Side-chain replacements in a nanobody designed against profilin

The target is a profilin from the fungal family Trichocomaceae, one of a class of small actin-binding proteins.

Target sequence: MSWDGYLSQHIVGSGLVDQAILIDQSGQSVWGKASDVELTPEEMNKIAFAFNDPTAAQESGITVGGKKYFFGWIDEPADKIPVLFCAMGKEGIIAAKCTSSILVSHFPDTVPANRAVTLITQQAKYLIDNNL

Starting nanobody: EVQLVESGGGLVQTGGSLRLSCTASGSISIFKTMGWYRQVPGTQYELVAGIFSSGRTFYEDSVKGRFTISRDNAKNTLYLQMNSLKPEDTGMYYCAGWRRRDYSSSWGQGTQVTVSS

Structure prediction before any mutation:
């Protein structure tokens, strides 16, 4: 199964997020996507760096596909997996830091954020268990 | 459940000032982040300003230098001081807060700000 196939079937296919993009953990390349939205190199780098130091994200937000989201926090909802939560109204961005990758997703305003966070954390655990 | 109620909106001329208040029915310390959003009907919400529990603030570029977000935990109130208002600032302004514990949010019903030329 391709990365695009995995993201489409298991992540976007859940109905809890409507976009998913898998990038390397340093924010330099895209491994796959289930999304019409492109991440620029600058956007990828800023997402990856926020896990090291969230100061810039706190001051200027996180941008995905040219759309700016308010930085909420980085937390570890389960299994010590770092999860970035950003919001624009009732929609937002959830990113999880895996071993070699970062799973980036967008949840729509029709989905409770905690359900999307649970899905993304579960998928991040799957990736981590496979050293990804 | 903490309810949020906005007030302080109104009609003001270009160059004028308004101060918005967002009063909570309980402690605002439960929110890791709080912010002000605005919307012209039929458009997407625009984040205007945010404040974190640490006291750090965020401003959309179009309002930097003109708007100031602040909060008073003792009064359970979030503020937005809006100076040098422009017609582009017209919209419905909403206060919101997010709880880190369960990712839940609270939103107000909004207060209208109308800036005339």
């Amino acid at each position: 199964m391709s990365w695009d196939g995995y993201l489409s079937q298991h992540i976007v296919g859940s109905g809890l997020v409507d976009q998913a993009i898998l990038i390397d953990q340093s924010g330099q390349s895209v491994w796959g996507k289930a999304s019409d939205v492109e991440l620029t190199p600058e956007e990828m780098n800023k997402i990856a760096f926020a896990f090291n130091d969230p100061t810039a994200a706190q001051e200027s937000g996180i941008t995905v596909g040219g759309k700016k989201y308010f930085f909420g926090w980085i937390d570890e909802p389960a299994d010590k997996i770092p999860v970035l939560f950003c919001a624009m109204g009732k929609e937002g961005i959830i990113a999880a830091k895996c071993t070699s990758s970062i799973l980036v997703s967008h949840f729509p305003d029709t989905v409770p954020a905690n359900r999307a966070v649970t899905l993304i954390t579960q998928q991040a655990k799957y990736l981590i268990d496979n050293n990804l | 459940e903490v309810q949020l109620v906005e007030s302080g909106g109104g009609l003001v001329q270009t160059g004028g000032s308004l101060r918005l208040s967002c009063t909570a029915s309980g402690s605002i310390s439960i929110f890791k982040t709080m912010g002000w959003y605005r919307q012209v009907p039929g458009t997407q919400y625009e984040l205007v300003a945010g404040i974190f529990s640490s006291g750090r603030t965020f401003y959309e570029d179009s309002v930097k230098g003109r708007f100031t977000i602040s909060r008073d935990n003792a009064k359970n109130t979030l503020y937005l001081q809006m100076n040098s208002l422009k017609p582009e600032d017209t919209g419905m302004y909403y206060c919101a807060g997010w709880r880190r514990r369960d990712y839940s949010s609270s939103w107000g019903q909004g207060t209208q700000v109308t800036v005339s030329s």

Both chains are numbered sequentially, so nanobody positions do not follow a standard antibody scheme. The site is a face of the target's β-sheet that displays F70, W73, F85 and M88. Around it lie the helix carrying Q58 and E59, the helix carrying A113, N114 and V117, and the charged residues K68, D75 and K90.

All structures and binding changes described here are a computational model's predictions, not experimental observations. Each variant is built from and compared with the parent, meaning the best design so far. Replacements are always in the nanobody.

The F52N variant is predicted to bind about as well as the parent. In CDR2, F52 rests against the target's Q58, F70 and F71, whereas the smaller, polar asparagine makes no lasting contact. The ring apparently adds little net benefit despite its packing. The parent is kept.

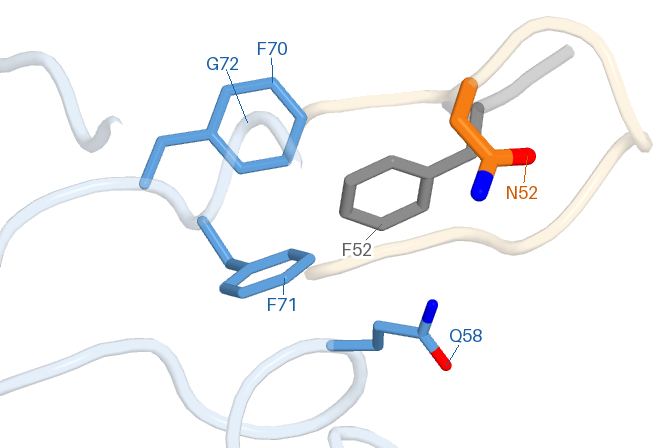
F52N beside target Q58, F70, F71 and G72, with the old side chain in gray, the new one in orange and target residues in blue. Each close-up shows one of several predicted models, with close polar atoms joined by dashes; only those that persist from model to model count as bonds in the text.

The F52M/D102G variant is expected to be far less able to bind profilin. It yields no reliable model of the complex, so there are no new contacts to read. Methionine replaces the CDR2 ring with a flexible chain, and glycine replaces a CDR3 aspartate that only grazes target N114. Glycine may loosen the loop, but the effects cannot be separated, and both replacements are dropped.

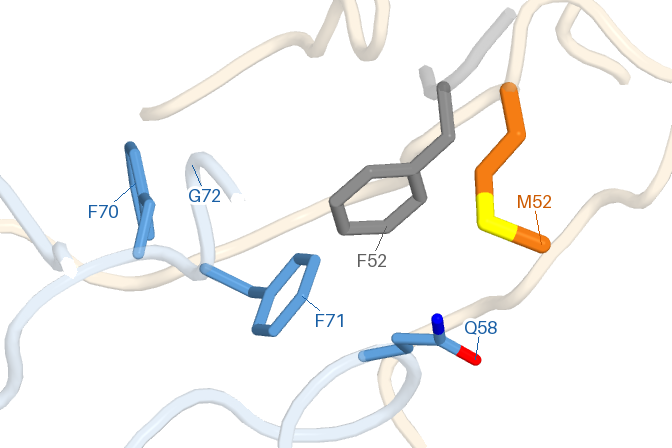
F52M with target Q58, F70, F71 and G72.

When K32R is introduced, predicted binding is essentially unchanged. Lysine and arginine are both long and positively charged, and either lies against the target's W73 from this CDR1 position. The parent keeps its lysine.

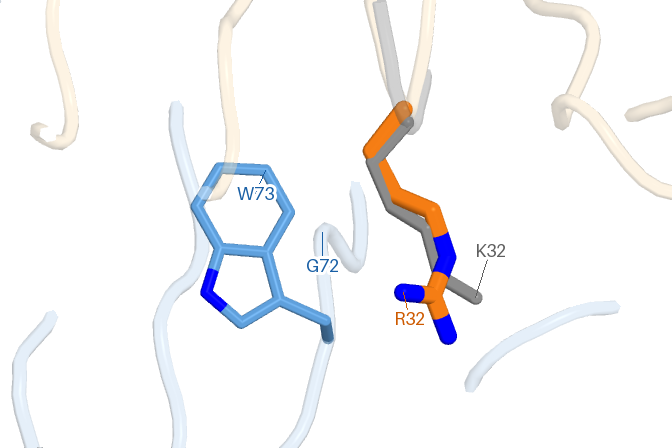
K32R with target G72 and W73.

With T57G/Y103L, the nanobody is predicted to rank far below the parent. T57 in CDR2 only brushes target Q58, but Y103 in CDR3 nestles among target W73, F85, A113, N114 and V117. Leucine may fill that space poorly, and glycine may destabilize CDR2. With no dependable pose for the variant, either explanation is tentative. The pair is discarded.

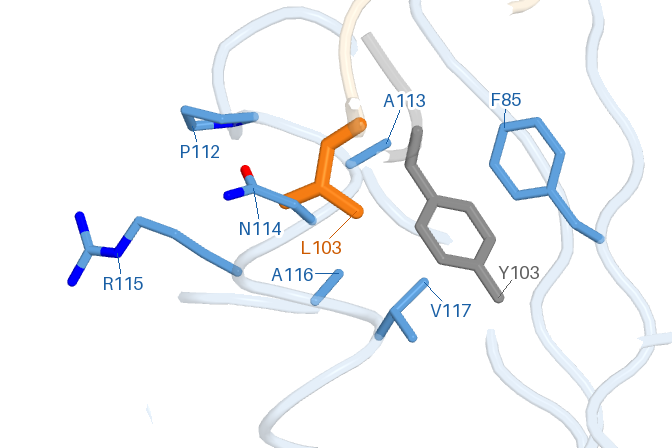
Y103L, laid onto the earlier design's pose, with target F85, A113, N114 and V117.

As a result of F58S/Y103F, computed affinity decreases. The nanobody's F58, in CDR2, spans target E59, S60, K68 and F70. Serine retains only E59 from that set and adds a hydrogen bond to the backbone of target Q58, while F103 keeps the tyrosine's neighbors. Elsewhere, nanobody T33 gains a hydrogen bond to the target's G72 backbone, but nanobody Y37, L47 and F52 lose packing on target G89, M88 and F70, respectively. This variant alone cannot assign the loss to either replacement, and neither is kept.

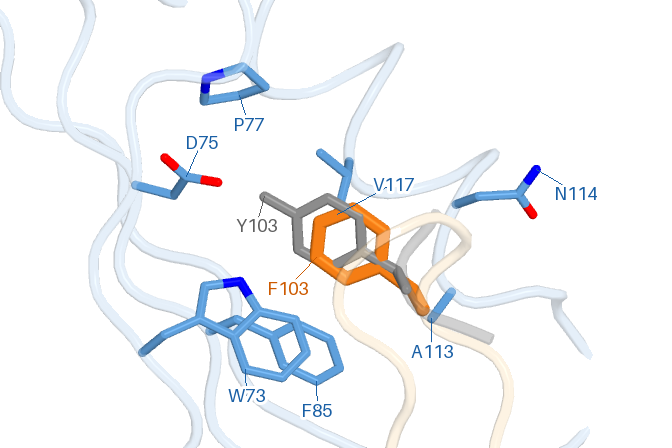
Y103F with target W73, F85, A113, N114 and V117.

T33D/R100I greatly weakens modelled binding. T33 in CDR1 sits on target F70 and G72, and aspartate touches only F70. In CDR3, isoleucine preserves R100's packing on target W73 but cannot form its salt bridge with D75. Nanobody F52 and F58 also slip off target F71 and S60, respectively. Placing a negative charge against a hydrophobic surface and losing an ion pair could both be costly. The parent stands.

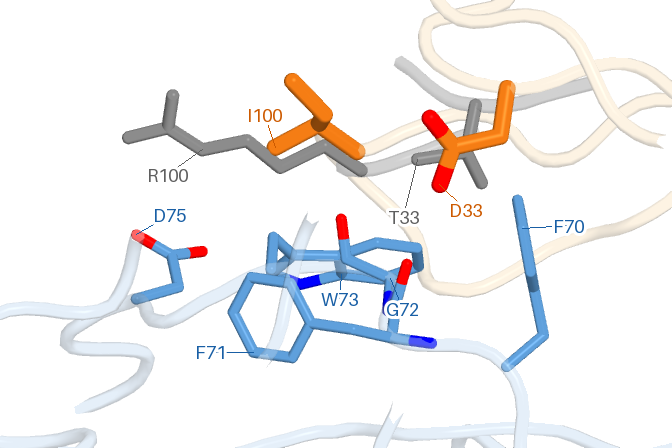
T33D/R100I with target F70, F71, G72, W73 and D75.

Y103F on its own gives a poorer predicted binder than the parent. Phenylalanine touches the same target residues as tyrosine, so the contacts do not explain the decline. The only chemical difference is the hydroxyl, which may suit the polar rim of this pocket. This replacement could also account for the earlier F58S/Y103F result. Y103 stays.

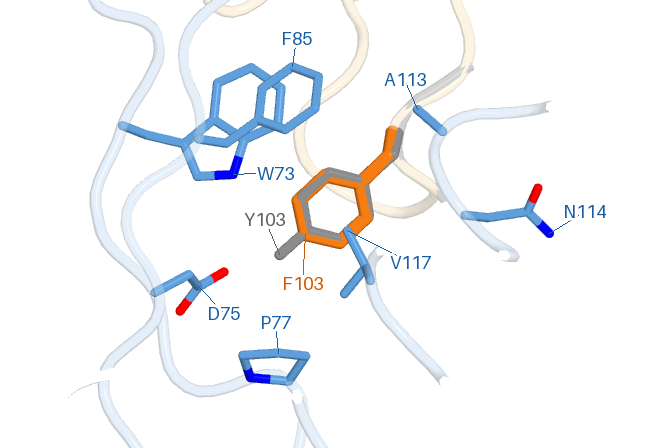
Y103F with target W73, D75, F85, A113, N114 and V117.

The R100V variant is expected to be less able to bind the target. Valine still meets target W73, but the salt bridge to D75 is gone, and a new hydrogen bond from nanobody Y103 to D75 evidently does not compensate. Together with the isoleucine variant, this suggests that the arginine's charge matters as well as its packing. R100 is retained.

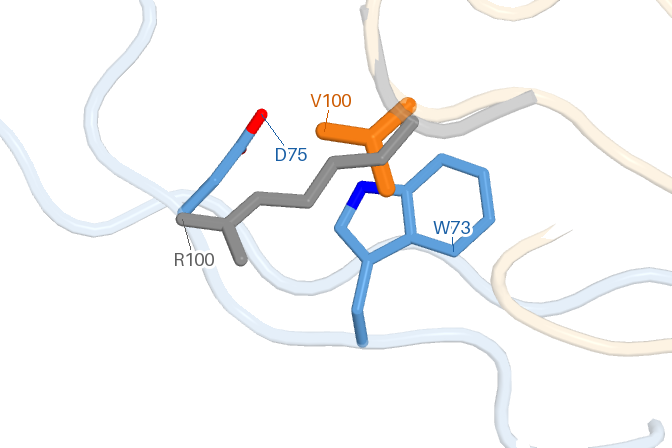
R100V with target W73 and D75.

When G50I is introduced, modelled binding is weakened. G50 in CDR2 makes only glancing contact with target F70, and isoleucine presses directly against it. However, nanobody T33 and F52 lose their own contacts with F70, and Y37 loses target M88. The branched side chain probably crowds out its neighbors, so glycine stays.

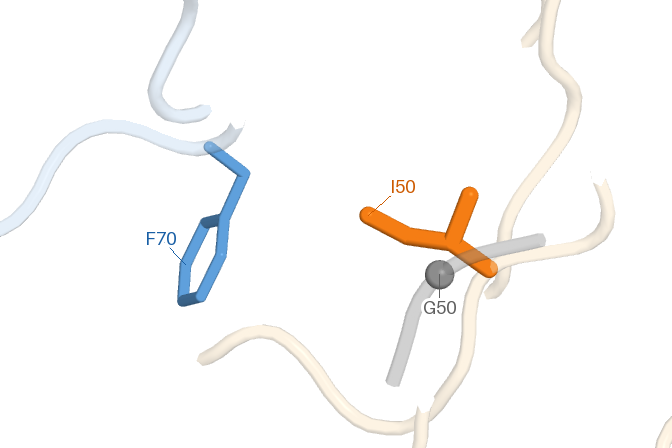
G50I with target F70.

With R56L, the nanobody's predicted rank is level with the parent's. Leucine keeps this CDR2 position against target Q58 but gives up the salt bridge with E59. That ion pair appears dispensable, perhaps because water competes for charges at the edge of the site. The parent is unchanged.

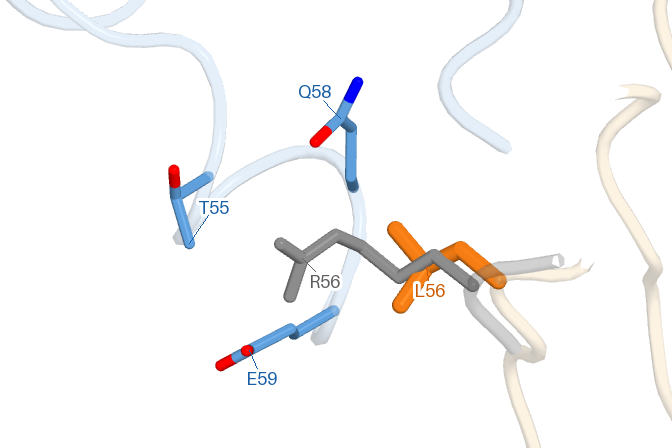
R56L with target T55, Q58 and E59.

After R99K, computed affinity holds. Both side chains at this CDR3 position merely skim target W73, and the positive charge is preserved, so there is little for the target to distinguish. The replacement is not adopted.

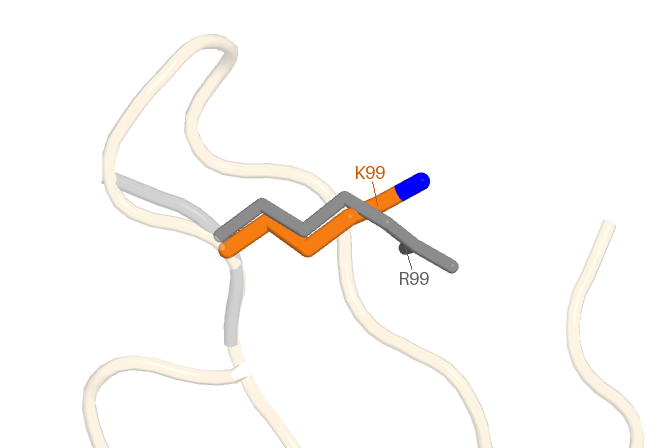
R99K, with no target residue close enough to be drawn.

K32F has little effect on predicted binding. The ring lies on target W73 as lysine does, and nanobody R100 picks up a hydrogen bond to the target's I74 backbone. Position 32 thus seems to accept charged and aromatic side chains alike. The starting design remains the parent.

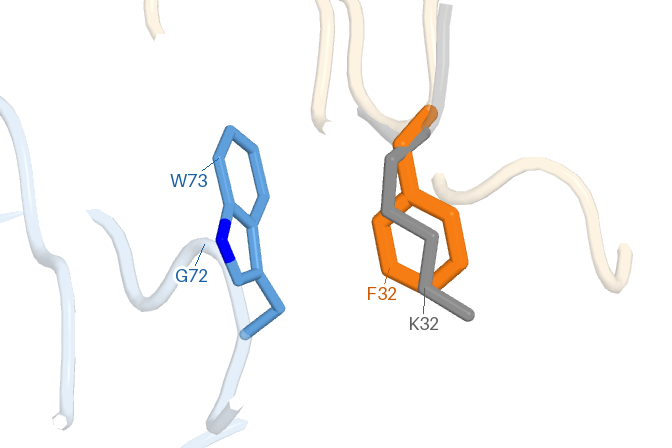
K32F with target G72 and W73.

The K32Q/F58Y variant is predicted to be a better binder than the parent. Glutamine keeps the contact with target W73. Tyrosine stays on target S60, K68 and F70 but no longer packs on E59. Its hydroxyl may suit these partly polar surroundings, and removing the lysine's charge may also help, but the contacts show no clear cause and neither replacement is tested alone. This variant becomes the parent.

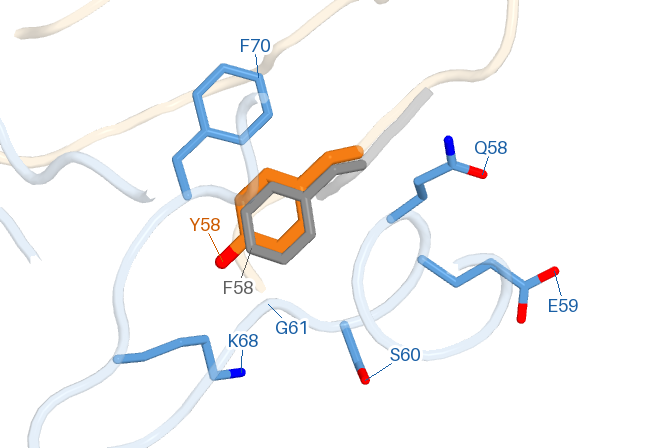
F58Y with target Q58, E59, S60, K68 and F70.

The F52L/S105D variant is expected to be better able to bind profilin. Leucine covers target Q58, F70 and F71, giving up the ring's contact with G72 in the current parent. In CDR3, S105 has no stable partner, while aspartate comes just within reach of target K90, an opposite charge. Nanobody Y37 gains a hydrogen bond to the target's G89 backbone, Y103 gains one to target W73, and W98 reaches target F107, although T33 leaves target F70. The benefit may come from this broader resettling and cannot be credited to one replacement. Both are carried forward in the new parent.

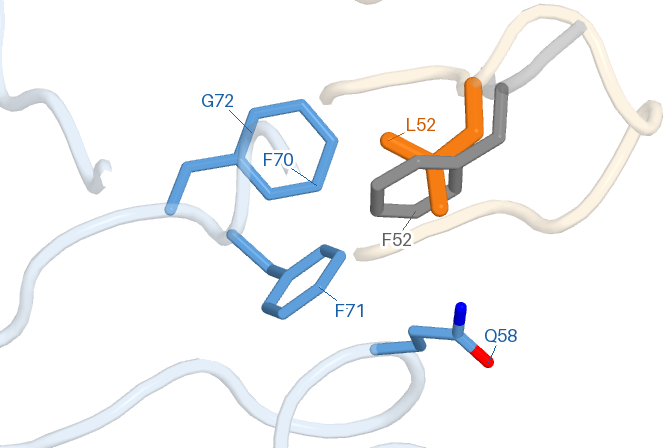
F52L with target Q58, F70, F71 and G72.

When Q32L/R100W is introduced, predicted binding is sharply weakened. Leucine still touches target W73. Tryptophan packs on W73 and D75 and donates a hydrogen bond to D75, but the salt bridge is lost. Nanobody T33 and Y45 gain contacts with target W73 and G89, respectively, while the bond from Y37 to the G89 backbone and the contact between W98 and target F107 disappear. The result fits a need for positive charge at position 100, though Q32L may contribute. Neither replacement is kept.

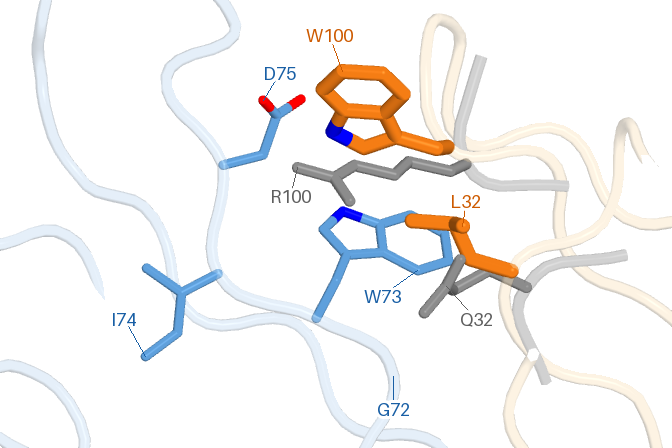
R100W/Q32L with target G72, W73, I74 and D75.

With R56L/Y58R, the nanobody is predicted to rank alongside the parent. L56 packs on target Q58 and E59, without the hydrogen bond and salt bridge that R56 makes to them. The nanobody's new R58 keeps contact with target S60 and F70 and hydrogen bonds to the S60 backbone, but brings its positive charge close to target K68. The new bond and the repulsion may roughly cancel. The parent stays as it is.

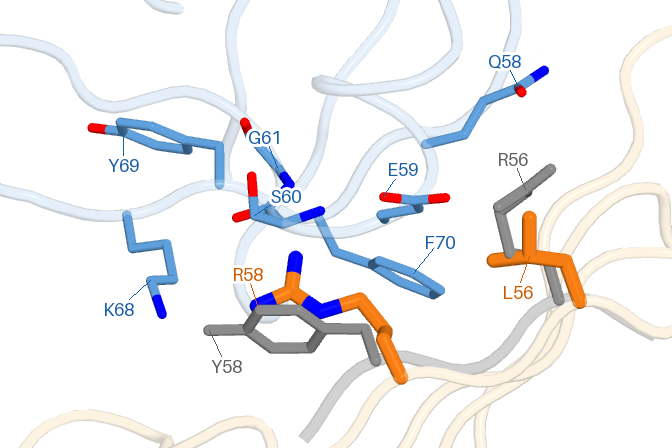
Y58R/R56L with target Q58, E59, S60, K68 and F70.

As a result of L52V/R99Y, computed affinity falls steeply. Valine loses target Q58 and F70 and only grazes F71, while Y99 is as marginal to target W73 as arginine is. Nanobody Y45 gains target G89, and W98 loses target F107. Lost packing at position 52 is an incomplete explanation, since asparagine is tolerated there in the starting design. Valine's branching or an effect of tyrosine on CDR3 could matter. The pair is discarded.

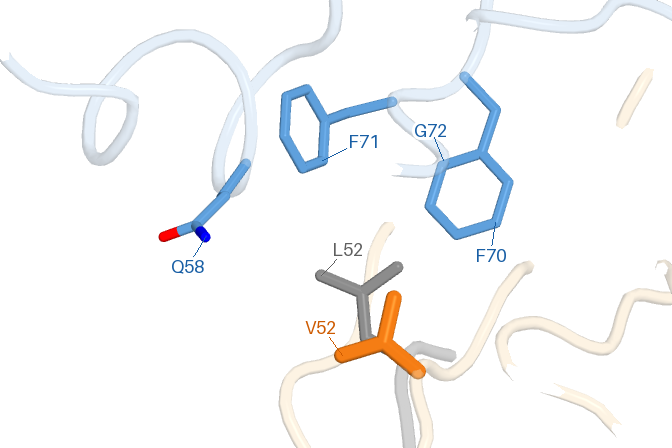
L52V with target Q58, F70, F71 and G72.

W98R improves predicted binding. In CDR3, W98 packs on target W73, F85, A87, F107 and A113. Arginine retains only W73 and F85 from these, but adds a hydrogen bond to the target's G89 backbone. Nanobody D105 now forms a salt bridge with target K90, and T33 packs on target F70 and W73, while Y103 loses its hydrogen bond to W73. A slimmer, flexible side chain with a polar tip plausibly lets the surrounding residues seat better. The replacement is kept.

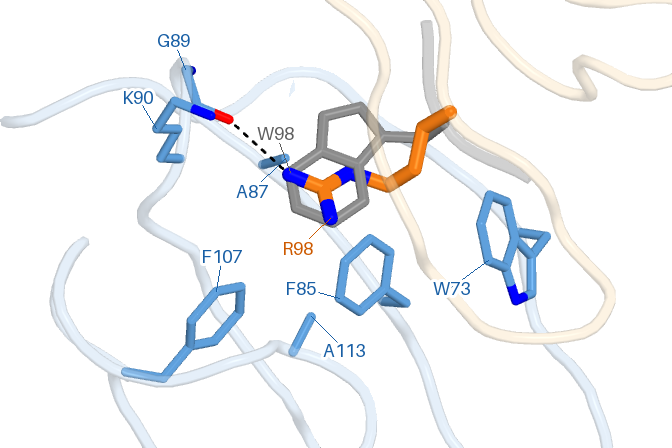
W98R with target W73, F85, A87, G89, K90, F107 and A113.

The best design overall carries K32Q/F52L/F58Y/W98R/S105D. It is predicted to bind far better than the starting nanobody, and its interface is modelled with confidence.

Final nanobody: EVQLVESGGGLVQTGGSLRLSCTASGSISIFQTMGWYRQVPGTQYELVAGILSSGRTYYEDSVKGRFTISRDNAKNTLYLQMNSLKPEDTGMYYCAGRRRRDYSDSWGQGTQVTVSS

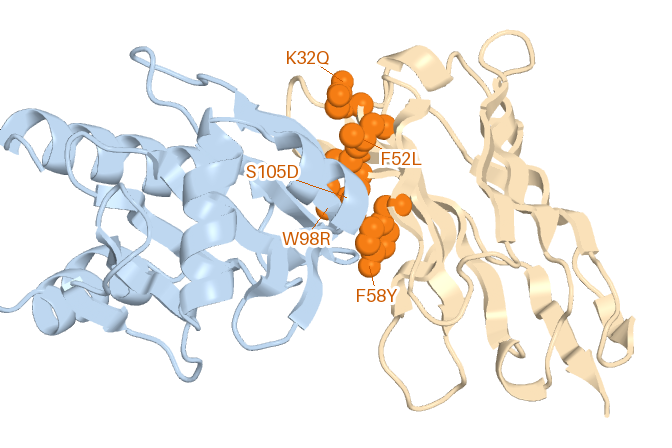
The final complex, with the target in pale blue, the nanobody in pale orange and the side chains that differ from the start as orange spheres.

The predictions favor a binder that covers this target's aromatic face and meets its rim with suitable polar groups. In CDR3, they favor tyrosine at 103, between the target's sheet and its A113 helix, and arginine at 100, lying on target W73 and pairing with D75. Arginine at 98 is preferred to tryptophan, touching target W73 and F85 while bonding to the G89 backbone. Nanobody T33, Y37, L47 and W107 complete the cover from target F70 to K90.

The predictions also favor Q32 together with Y58, and L52 together with D105, though only as pairs. The nanobody's Y58 and L52 both rest on target F70, and D105 complements target K90. Positions 32 and 56 tolerate varied side chains. The changes to avoid are bulk at position 50, loss of the charge at 100 and loss of the hydroxyl at 103. Aspartate at 33, methionine or valine at 52, tyrosine at 99 and glycine at 57 or 102 also deserve caution, although each appears only alongside another replacement.